A single phenylalanine is the only aromatic residue in this site on the ribosomal subunit interface protein. It lies in a loop that joins the target's first strand to a helix. The binder is a 125-residue nanobody, and the target sequence may represent one domain of the protein. All structures and binding outcomes described here are computational predictions, not experimental measurements.

Target: MNVQIQTVHFDADSKLIDHVNKKIQKLNTFYDRIVSVDVFLKLDNIAHQIKDKIAEIKVRVPRQDLFVKHESKSFEESFDLAFDSLVAQIKKQKEKKFQ

Starting nanobody: QVQLVESGGGSVQAGGSLRLSCVASGDIDSINTMGWFRQAPGKEREGVAALNTGNGNTYYADSVKGRFTVSLDNAKNTVYLQMNSLKPEDTALYYCAATNIQINAKIQKALFQYWGQGTQVTVSA

A model of the two together, with the target as the first chain:
């Protein structure tokens, strides 16, 4: 599983990166055919926006890509919400396979 | 756990060359990027050069482009930094670093998980 973490318009600290990387590594416990995971952490430059910290996660599996996005006032919160949405999508697709 | 051991540091006159080596050992199959950082006295540690081990893409700080070359010997699990046309401002403690994260352009310290102890490079005028 290849992992890429990109930051846009800010420099992430190591605690944020370690948190993101650790949670992404847990994806293999839910789905062992993941080819790659791309995480994008973006600071939005739109004036007067309070929820200016965006987390996007793209997951490539055989035959399809999964994509989630969340924004909030902190990168950790945005990532955690995006990650939870991603896990929910993975679980929902696994249920359809076994039905 | 990954261990990184640097070698090849030393003293050289301006305009000279040095080649740094870094041997990786341990859980090296998880490494997707290897690179070099440096820290001069009183300055922050800065990215110098990095290489993605899978696709071979390389990245350089603007201050070293055209003078430094990063390369990898997969058979020896060794990353090299060829430093040509050295300047006194290149004087620093040079660190080898590695991560499981594939980088895309910017050599950010926060992305790197494993670090060597450093090798000193001194460039005299």
């Amino acid at each position: 599983m290849n992992v890429q973490i990109q930051t846009v318009h800010f420099d992430a600290d190591s605690k944020l990166i370690d948190h993101v990387n650790k949670k992404i590594q847990k994806l293999n416990t839910f789905y062992d055919r993941i080819v790659s995971v791309d995480v994008f952490l973006k600071l939005d430059n739109i004036a007067h926006q309070i929820k200016d910290k965006i987390a996007e996660i793209k997951v490539r599996v055989p035959r399809q890509d999964l994509f989630v996005k969340h924004e909030s006032k902190s990168f950790e919160e945005s990532f955690d919400l995006a990650f939870d949405s991603l896990v929910a999508q993975i679980k929902k697709q696994k249920e359809k396979k076994f039905q | 756990q990954v261990q990184l051991v640097e070698s090849g540091g030393g003293s050289v006159q301006a305009g000279g060359s040095l080649r740094l080596s870094c041997v990786a050992s341990g859980d090296i199959d998880s490494i997707n990027t290897m690179g070099w950082f440096r820290q001069a006295p009183g300055k922050e540690r800065e990215g110098v050069a990095a290489l993605n081990t899978g696709n071979g893409n390389t990245y350089y700080a603007d201050s070293v482009k055209g003078r430094f070359t990063v390369s990898l010997d997969n058979a020896k699990n060794t990353v090299y930094l060829q430093m040509n046309s050295l300047k006194p401002e290149d004087t620093a403690l040079y660190y080898c670093a590695a991560t499981n994260i594939q980088i895309n352009a910017k050599i950010q310290k926060a992305l790197f998980q494993y670090w060597g102890q450093g090798t000193q490079v001194t460039v005299s005028a």

Numbering is sequential along each chain and follows no antibody scheme. The starting design is modelled to bind through its CDR3 loop. Binder Asn100 hydrogen-bonds to target Asn21, Ile101 rests against target Gln4, Ile5 and Asn21, Gln102 pairs its backbone with target Val3, and Leu111 lies on target Ile17.

## Round 1: positions 110 and 113

Ala110Arg with Gln113Leu scores below the starting design. Binder Ala110 originally grazes target Ala12, Asp13, Ser14 and Ile17, while Gln113 just reaches target Asn21. The variant has no reliable pose, so its new contacts are unknown, and the pairing hides each change's share.

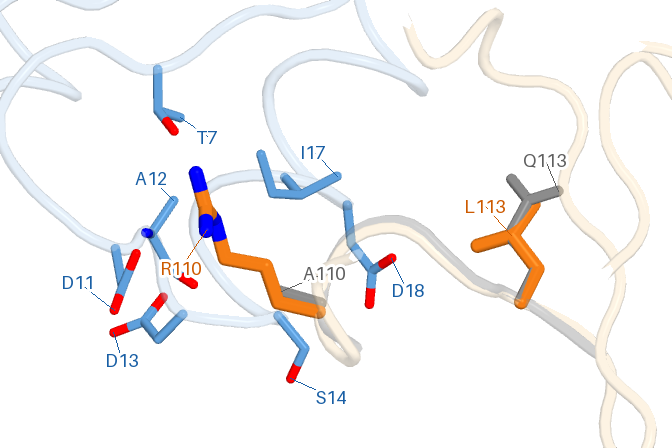
Ala110Arg and Gln113Leu on the earlier pose near target Asp13, Ser14 and Ile17, with old side chains gray, new ones orange and target residues blue. These views use one predicted model apiece and draw its polar contacts as dashes; the description keeps to bonds found in a majority of the models.

## Round 2: positions 110 and 111

Ala110Gln with Leu111Tyr reduces predicted binding. The model cannot place this variant confidently. Both side chains grow, and tyrosine brings a hydroxyl to where leucine meets the nonpolar target Ile17. Either could be responsible.

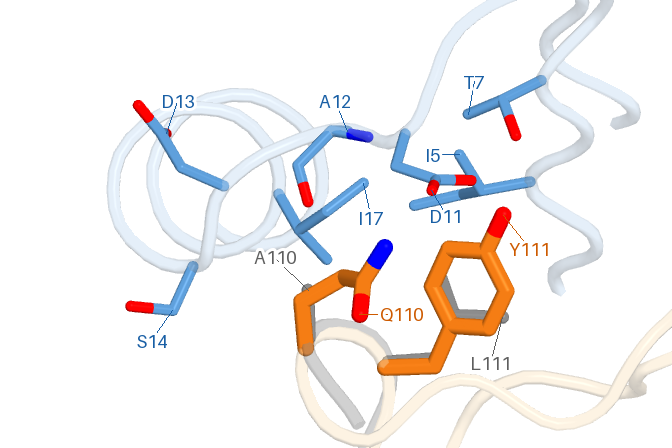
Ala110Gln and Leu111Tyr on the earlier pose near target Ile5, Thr7 and Ile17.

## Round 3: position 111

Leu111Ser also ranks lower than the start. No dependable pose emerges. Serine is short and polar, so it probably cannot replace leucine's hydrophobic contact with target Ile17.

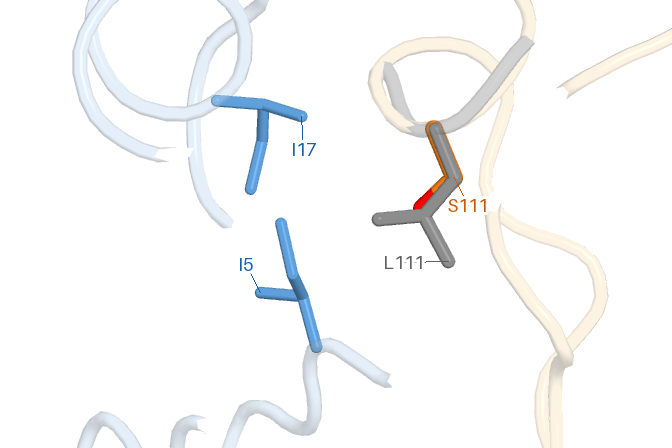
Leu111Ser on the earlier pose beside target Ile5 and Ile17.

## Round 4: positions 103 and 110

With Ile103Arg and Ala110Gln, the nanobody is less likely to bind, by the model. Binder Ile103 has no lasting target contact to lose, and the variant's placement is uncertain. Ala110Gln appears in two losing pairs, which raises suspicion without isolating it.

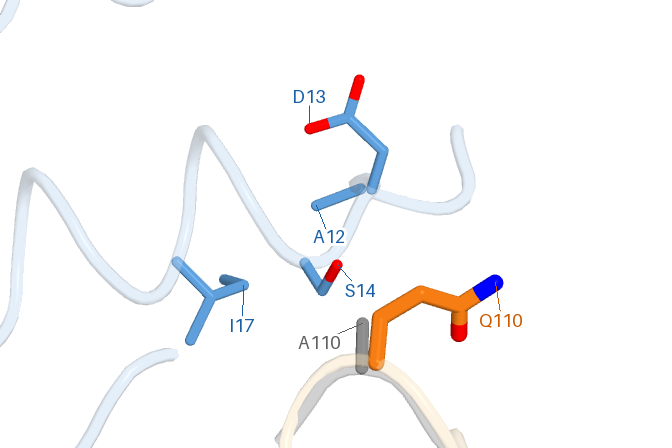
Ala110Gln on the earlier pose near target Ala12, Asp13, Ser14 and Ile17.

## Round 5: position 110

Ala110Arg alone is predicted to destabilize the complex. The pose is again unreliable. Arginine might seem a good partner for target Asp13, but the result suggests little room for a long side chain where the target's loop enters the helix.

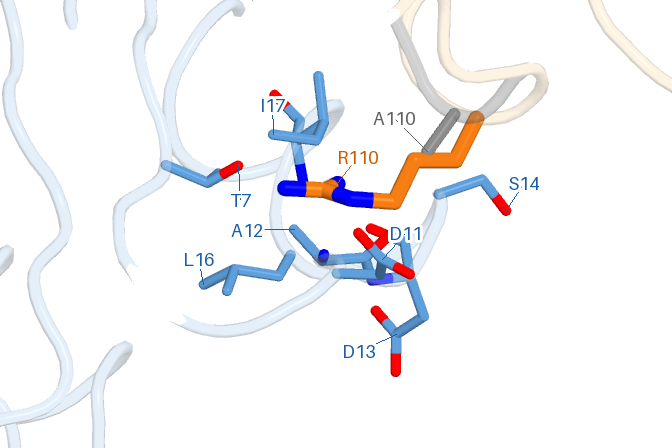
Ala110Arg on the earlier pose near target Asp11, Asp13, Ser14 and Ile17.

## Round 6: position 104

Asn104Ala improves predicted binding. The asparagine only brushes target Gln4 and Gln6, whereas alanine sits against Gln6. A methyl group may let CDR3 approach the strand without burying an amide that lacks a partner. This variant becomes the best design so far.

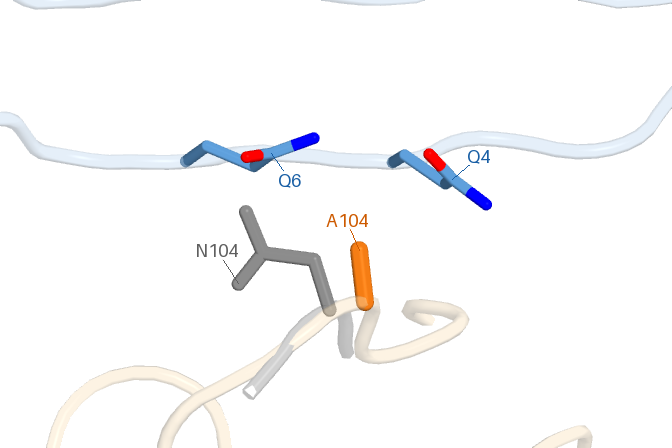
Asn104Ala beside target Gln4 and Gln6.

## Round 7: positions 28 and 111

Ile28Thr with Leu111Phe scores far above the best design so far. Binder position 28, in CDR1, makes no consistent target contact before or after. Phe111 keeps leucine's contact with target Ile17 and adds Ile5 and Thr7, spanning helix and strand. Binder Gln102 also gains hydrogen bonds to target Asn2 and Gln4, plus a backbone pairing with Ile5.

The ring plausibly fills a hydrophobic patch and seats the loop more snugly, although neither change is tested alone. Both are carried forward.

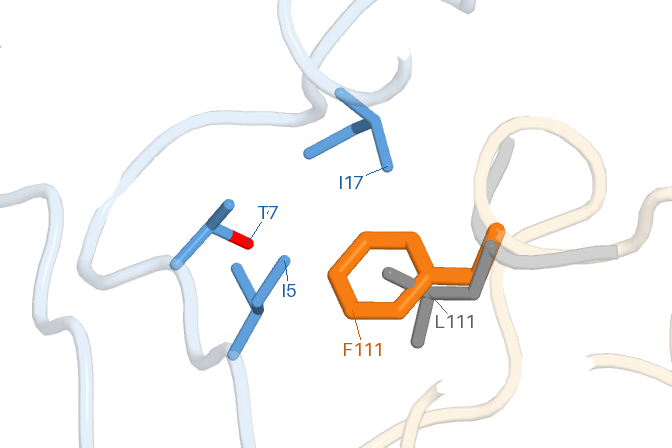
Leu111Phe among target Ile5, Thr7 and Ile17.

## Round 8: position 108

Gln108Tyr sharply reduces predicted binding. Binder Gln108 hydrogen-bonds to target Thr7 and the backbone of Ala12, while the tyrosine variant finds no trustworthy pose. A flexible amide can both donate and accept hydrogen bonds, in a geometry that a rigid ring probably cannot match.

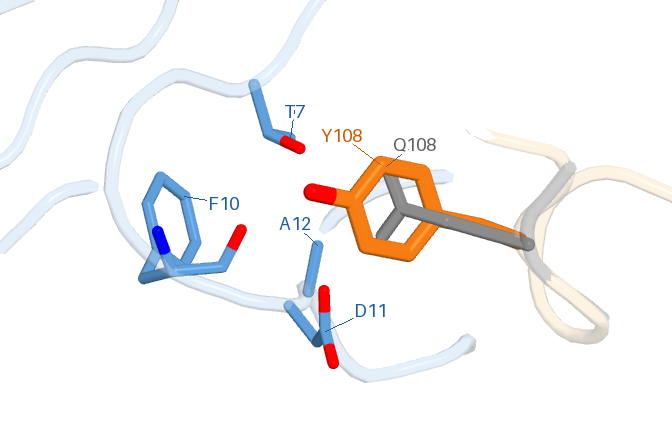
Gln108Tyr on the earlier pose near target Thr7, Phe10, Asp11 and Ala12.

## Round 9: positions 102 and 106

Gln102Phe with Lys106Glu ranks much lower. The model is unsure where the variant sits. Phenylalanine lacks the amide suited to binding target Asn2 and Gln4, and glutamate puts a negative charge where binder Lys106 forms a salt bridge with target Asp11. Either change could explain the drop.

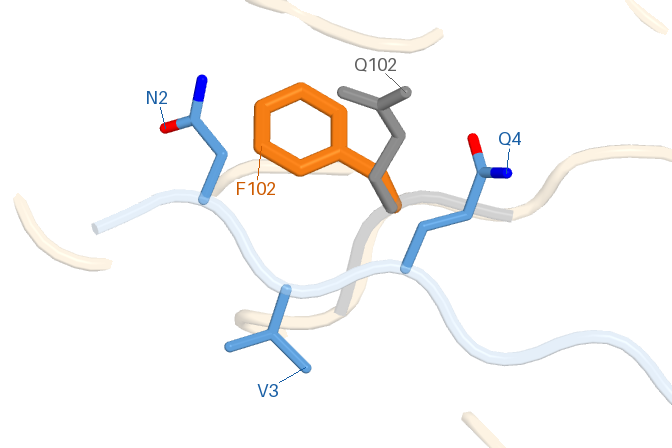
Gln102Phe near target Asn2, Val3 and Gln4.

## Round 10: positions 102 and 111

Gln102Gly and Phe111Tyr together make binding far less likely, by the model. No convincing pose remains. Glycine removes the side chain that meets target Asn2 and Gln4 and may loosen the backbone pairing, while tyrosine adds polarity near target Ile5 and Ile17. Their effects cannot be separated here.

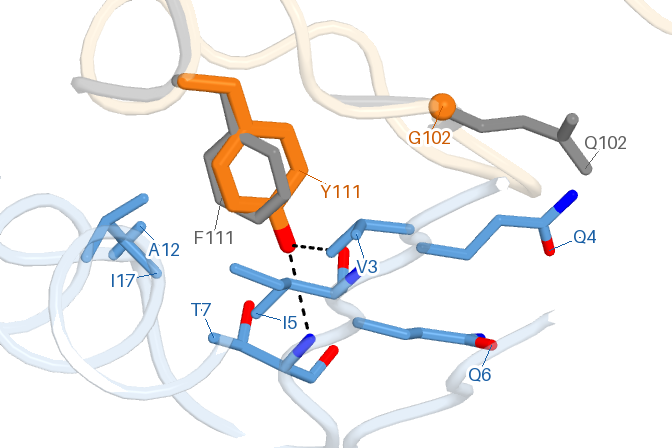
Gln102Gly and Phe111Tyr near target Val3, Gln4, Ile5, Thr7 and Ile17.

## Round 11: position 111

Phe111Tyr by itself scores far below the best design so far. One added hydroxyl is enough to leave the pose uncertain. The patch formed by target Ile5, Thr7 and Ile17 may offer it neither space nor a well-placed partner. This change could therefore account for round 10 without any contribution from glycine.

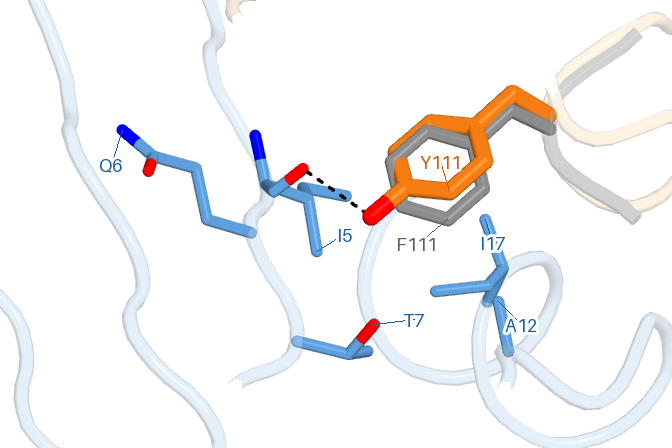
Phe111Tyr near target Ile5, Thr7 and Ile17.

## Round 12: position 105

Ala105Asp is predicted to stabilize the complex. Alanine hardly reaches target Gln6, but aspartate hydrogen-bonds to it, a natural match between a carboxylate and an amide donor. Binder Lys106 also gains a hydrogen bond to target Thr7, suggesting a better-aligned loop. Asp105 joins the best design so far.

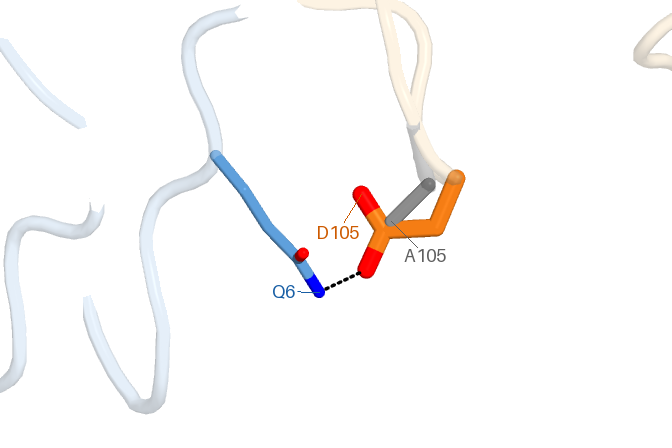
Ala105Asp beside target Gln6.

## Round 13: position 100

Asn100Lys ranks lower. Asparagine hydrogen-bonds to target Asn21 on the helix, whereas lysine keeps no stable contact. Its long, flexible chain probably fits this short gap poorly.

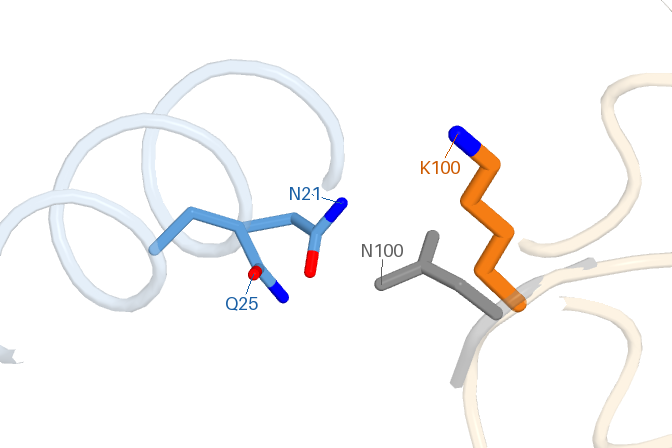
Asn100Lys near target Asn21 and Gln25.

## Round 14: position 105

Predicted binding falls steeply with Asp105Tyr. Tyrosine lies against target Gln6 but gives up the hydrogen bond, and binder Lys106 loses its bonds to target Thr7 and the Phe10 backbone. The ring seems to disturb its neighbor, at a cost that packing does not repay.

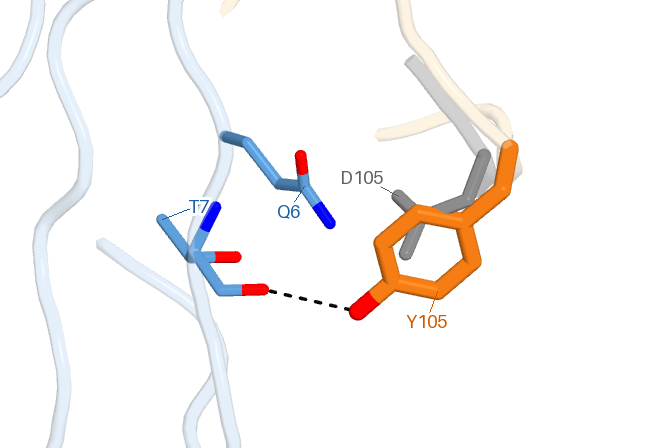
Asp105Tyr beside target Gln6 and Thr7.

## Round 15: positions 106 and 108

Lys106Tyr with Gln108Asp is predicted to destabilize the complex severely. Beforehand, both binder residues hydrogen-bond to target Thr7. Lys106 also engages the Phe10 backbone and the Asp11 charge, and Gln108 the Ala12 backbone. The variant cannot be positioned with confidence. It loses a positive charge and gains a negative one near an acidic loop, which is a plausible cause, though neither change is isolated.

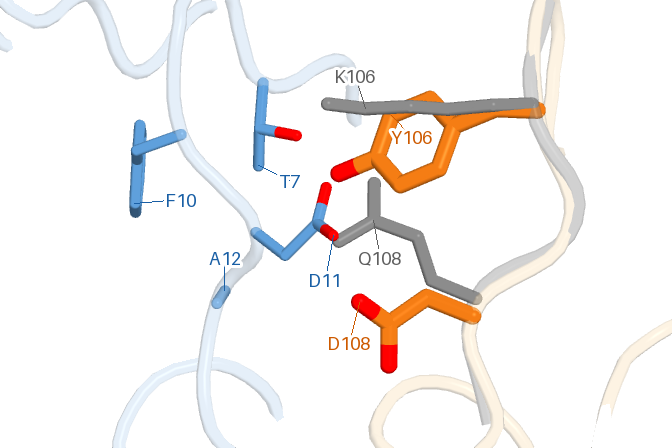
Lys106Tyr and Gln108Asp on the earlier pose near target Thr7, Phe10, Asp11 and Ala12.

## Round 16: position 110

Ala110Pro scores far below the best design so far. Proline touches target Asp13 and Ser14 just as alanine now does, and the losses appear elsewhere. Binder Gln102 loses its backbone bond to target Ile5, and Lys106 its bonds to target Thr7 and the Phe10 backbone. Proline's constrained backbone may reshape CDR3 even while the local contacts survive.

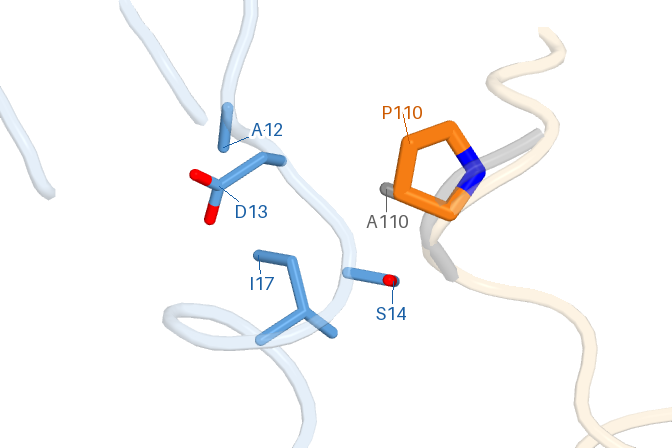
Ala110Pro near target Ala12, Asp13, Ser14 and Ile17.

## Round 17: position 100

Asn100Ala reduces predicted binding. The hydrogen bond to target Asn21 disappears, leaving only a faint contact with target Val3. Both a longer and a shorter replacement lose this bond and rank lower, which suggests that asparagine's reach and amide suit the position.

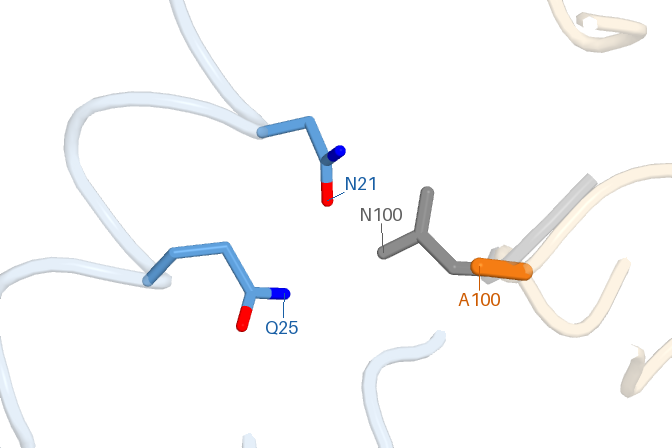
Asn100Ala near target Asn21 and Gln25.

## The resulting design

The best design overall comes from round 12 and carries Ile28Thr, Asn104Ala, Ala105Asp and Leu111Phe. It ranks far higher than the start, and its interface is predicted with confidence.

Final nanobody: QVQLVESGGGSVQAGGSLRLSCVASGDTDSINTMGWFRQAPGKEREGVAALNTGNGNTYYADSVKGRFTVSLDNAKNTVYLQMNSLKPEDTALYYCAATNIQIADKIQKAFFQYWGQGTQVTVSA

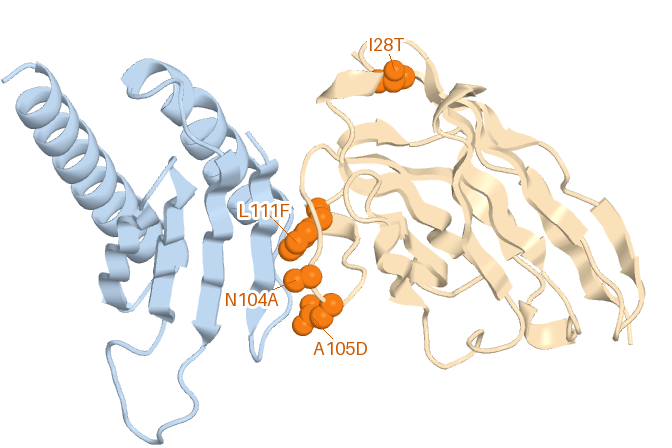
The final complex, with the target pale blue, the binder pale orange and side chains that differ from the start as orange spheres.

## What the target wants

The predictions favor a CDR3 that follows the target's first strand and covers the hydrophobic patch between strand and helix. Binder Phe111 lies on target Ile5, Thr7 and Ile17, with Ile101 nearby on Ile5 and Asn21. Position 111 appears to need a large, nonpolar side chain, and both serine and tyrosine rank lower.

Along the strand, binder Gln102 pairs with the backbone of target Val3 and Ile5 and hydrogen-bonds to Asn2 and Gln4. A small residue at 104 and an aspartate at 105 suit target Gln6. At the target's loop, the modelled interface uses a positive Lys106 against Asp11 and an amide at 108 bridging Thr7 and the Ala12 backbone. Positions 102 and 106 are changed only in pairs, so their preferences are less certain. On the helix, binder Asn100 suits target Asn21, and Ala110 fits against Asp13 and Ser14.

The predictions argue against arginine or proline at 110, tyrosine in place of the hydrogen-bonding residues at 105 and 108, and, more tentatively, negative charge facing target Asp11.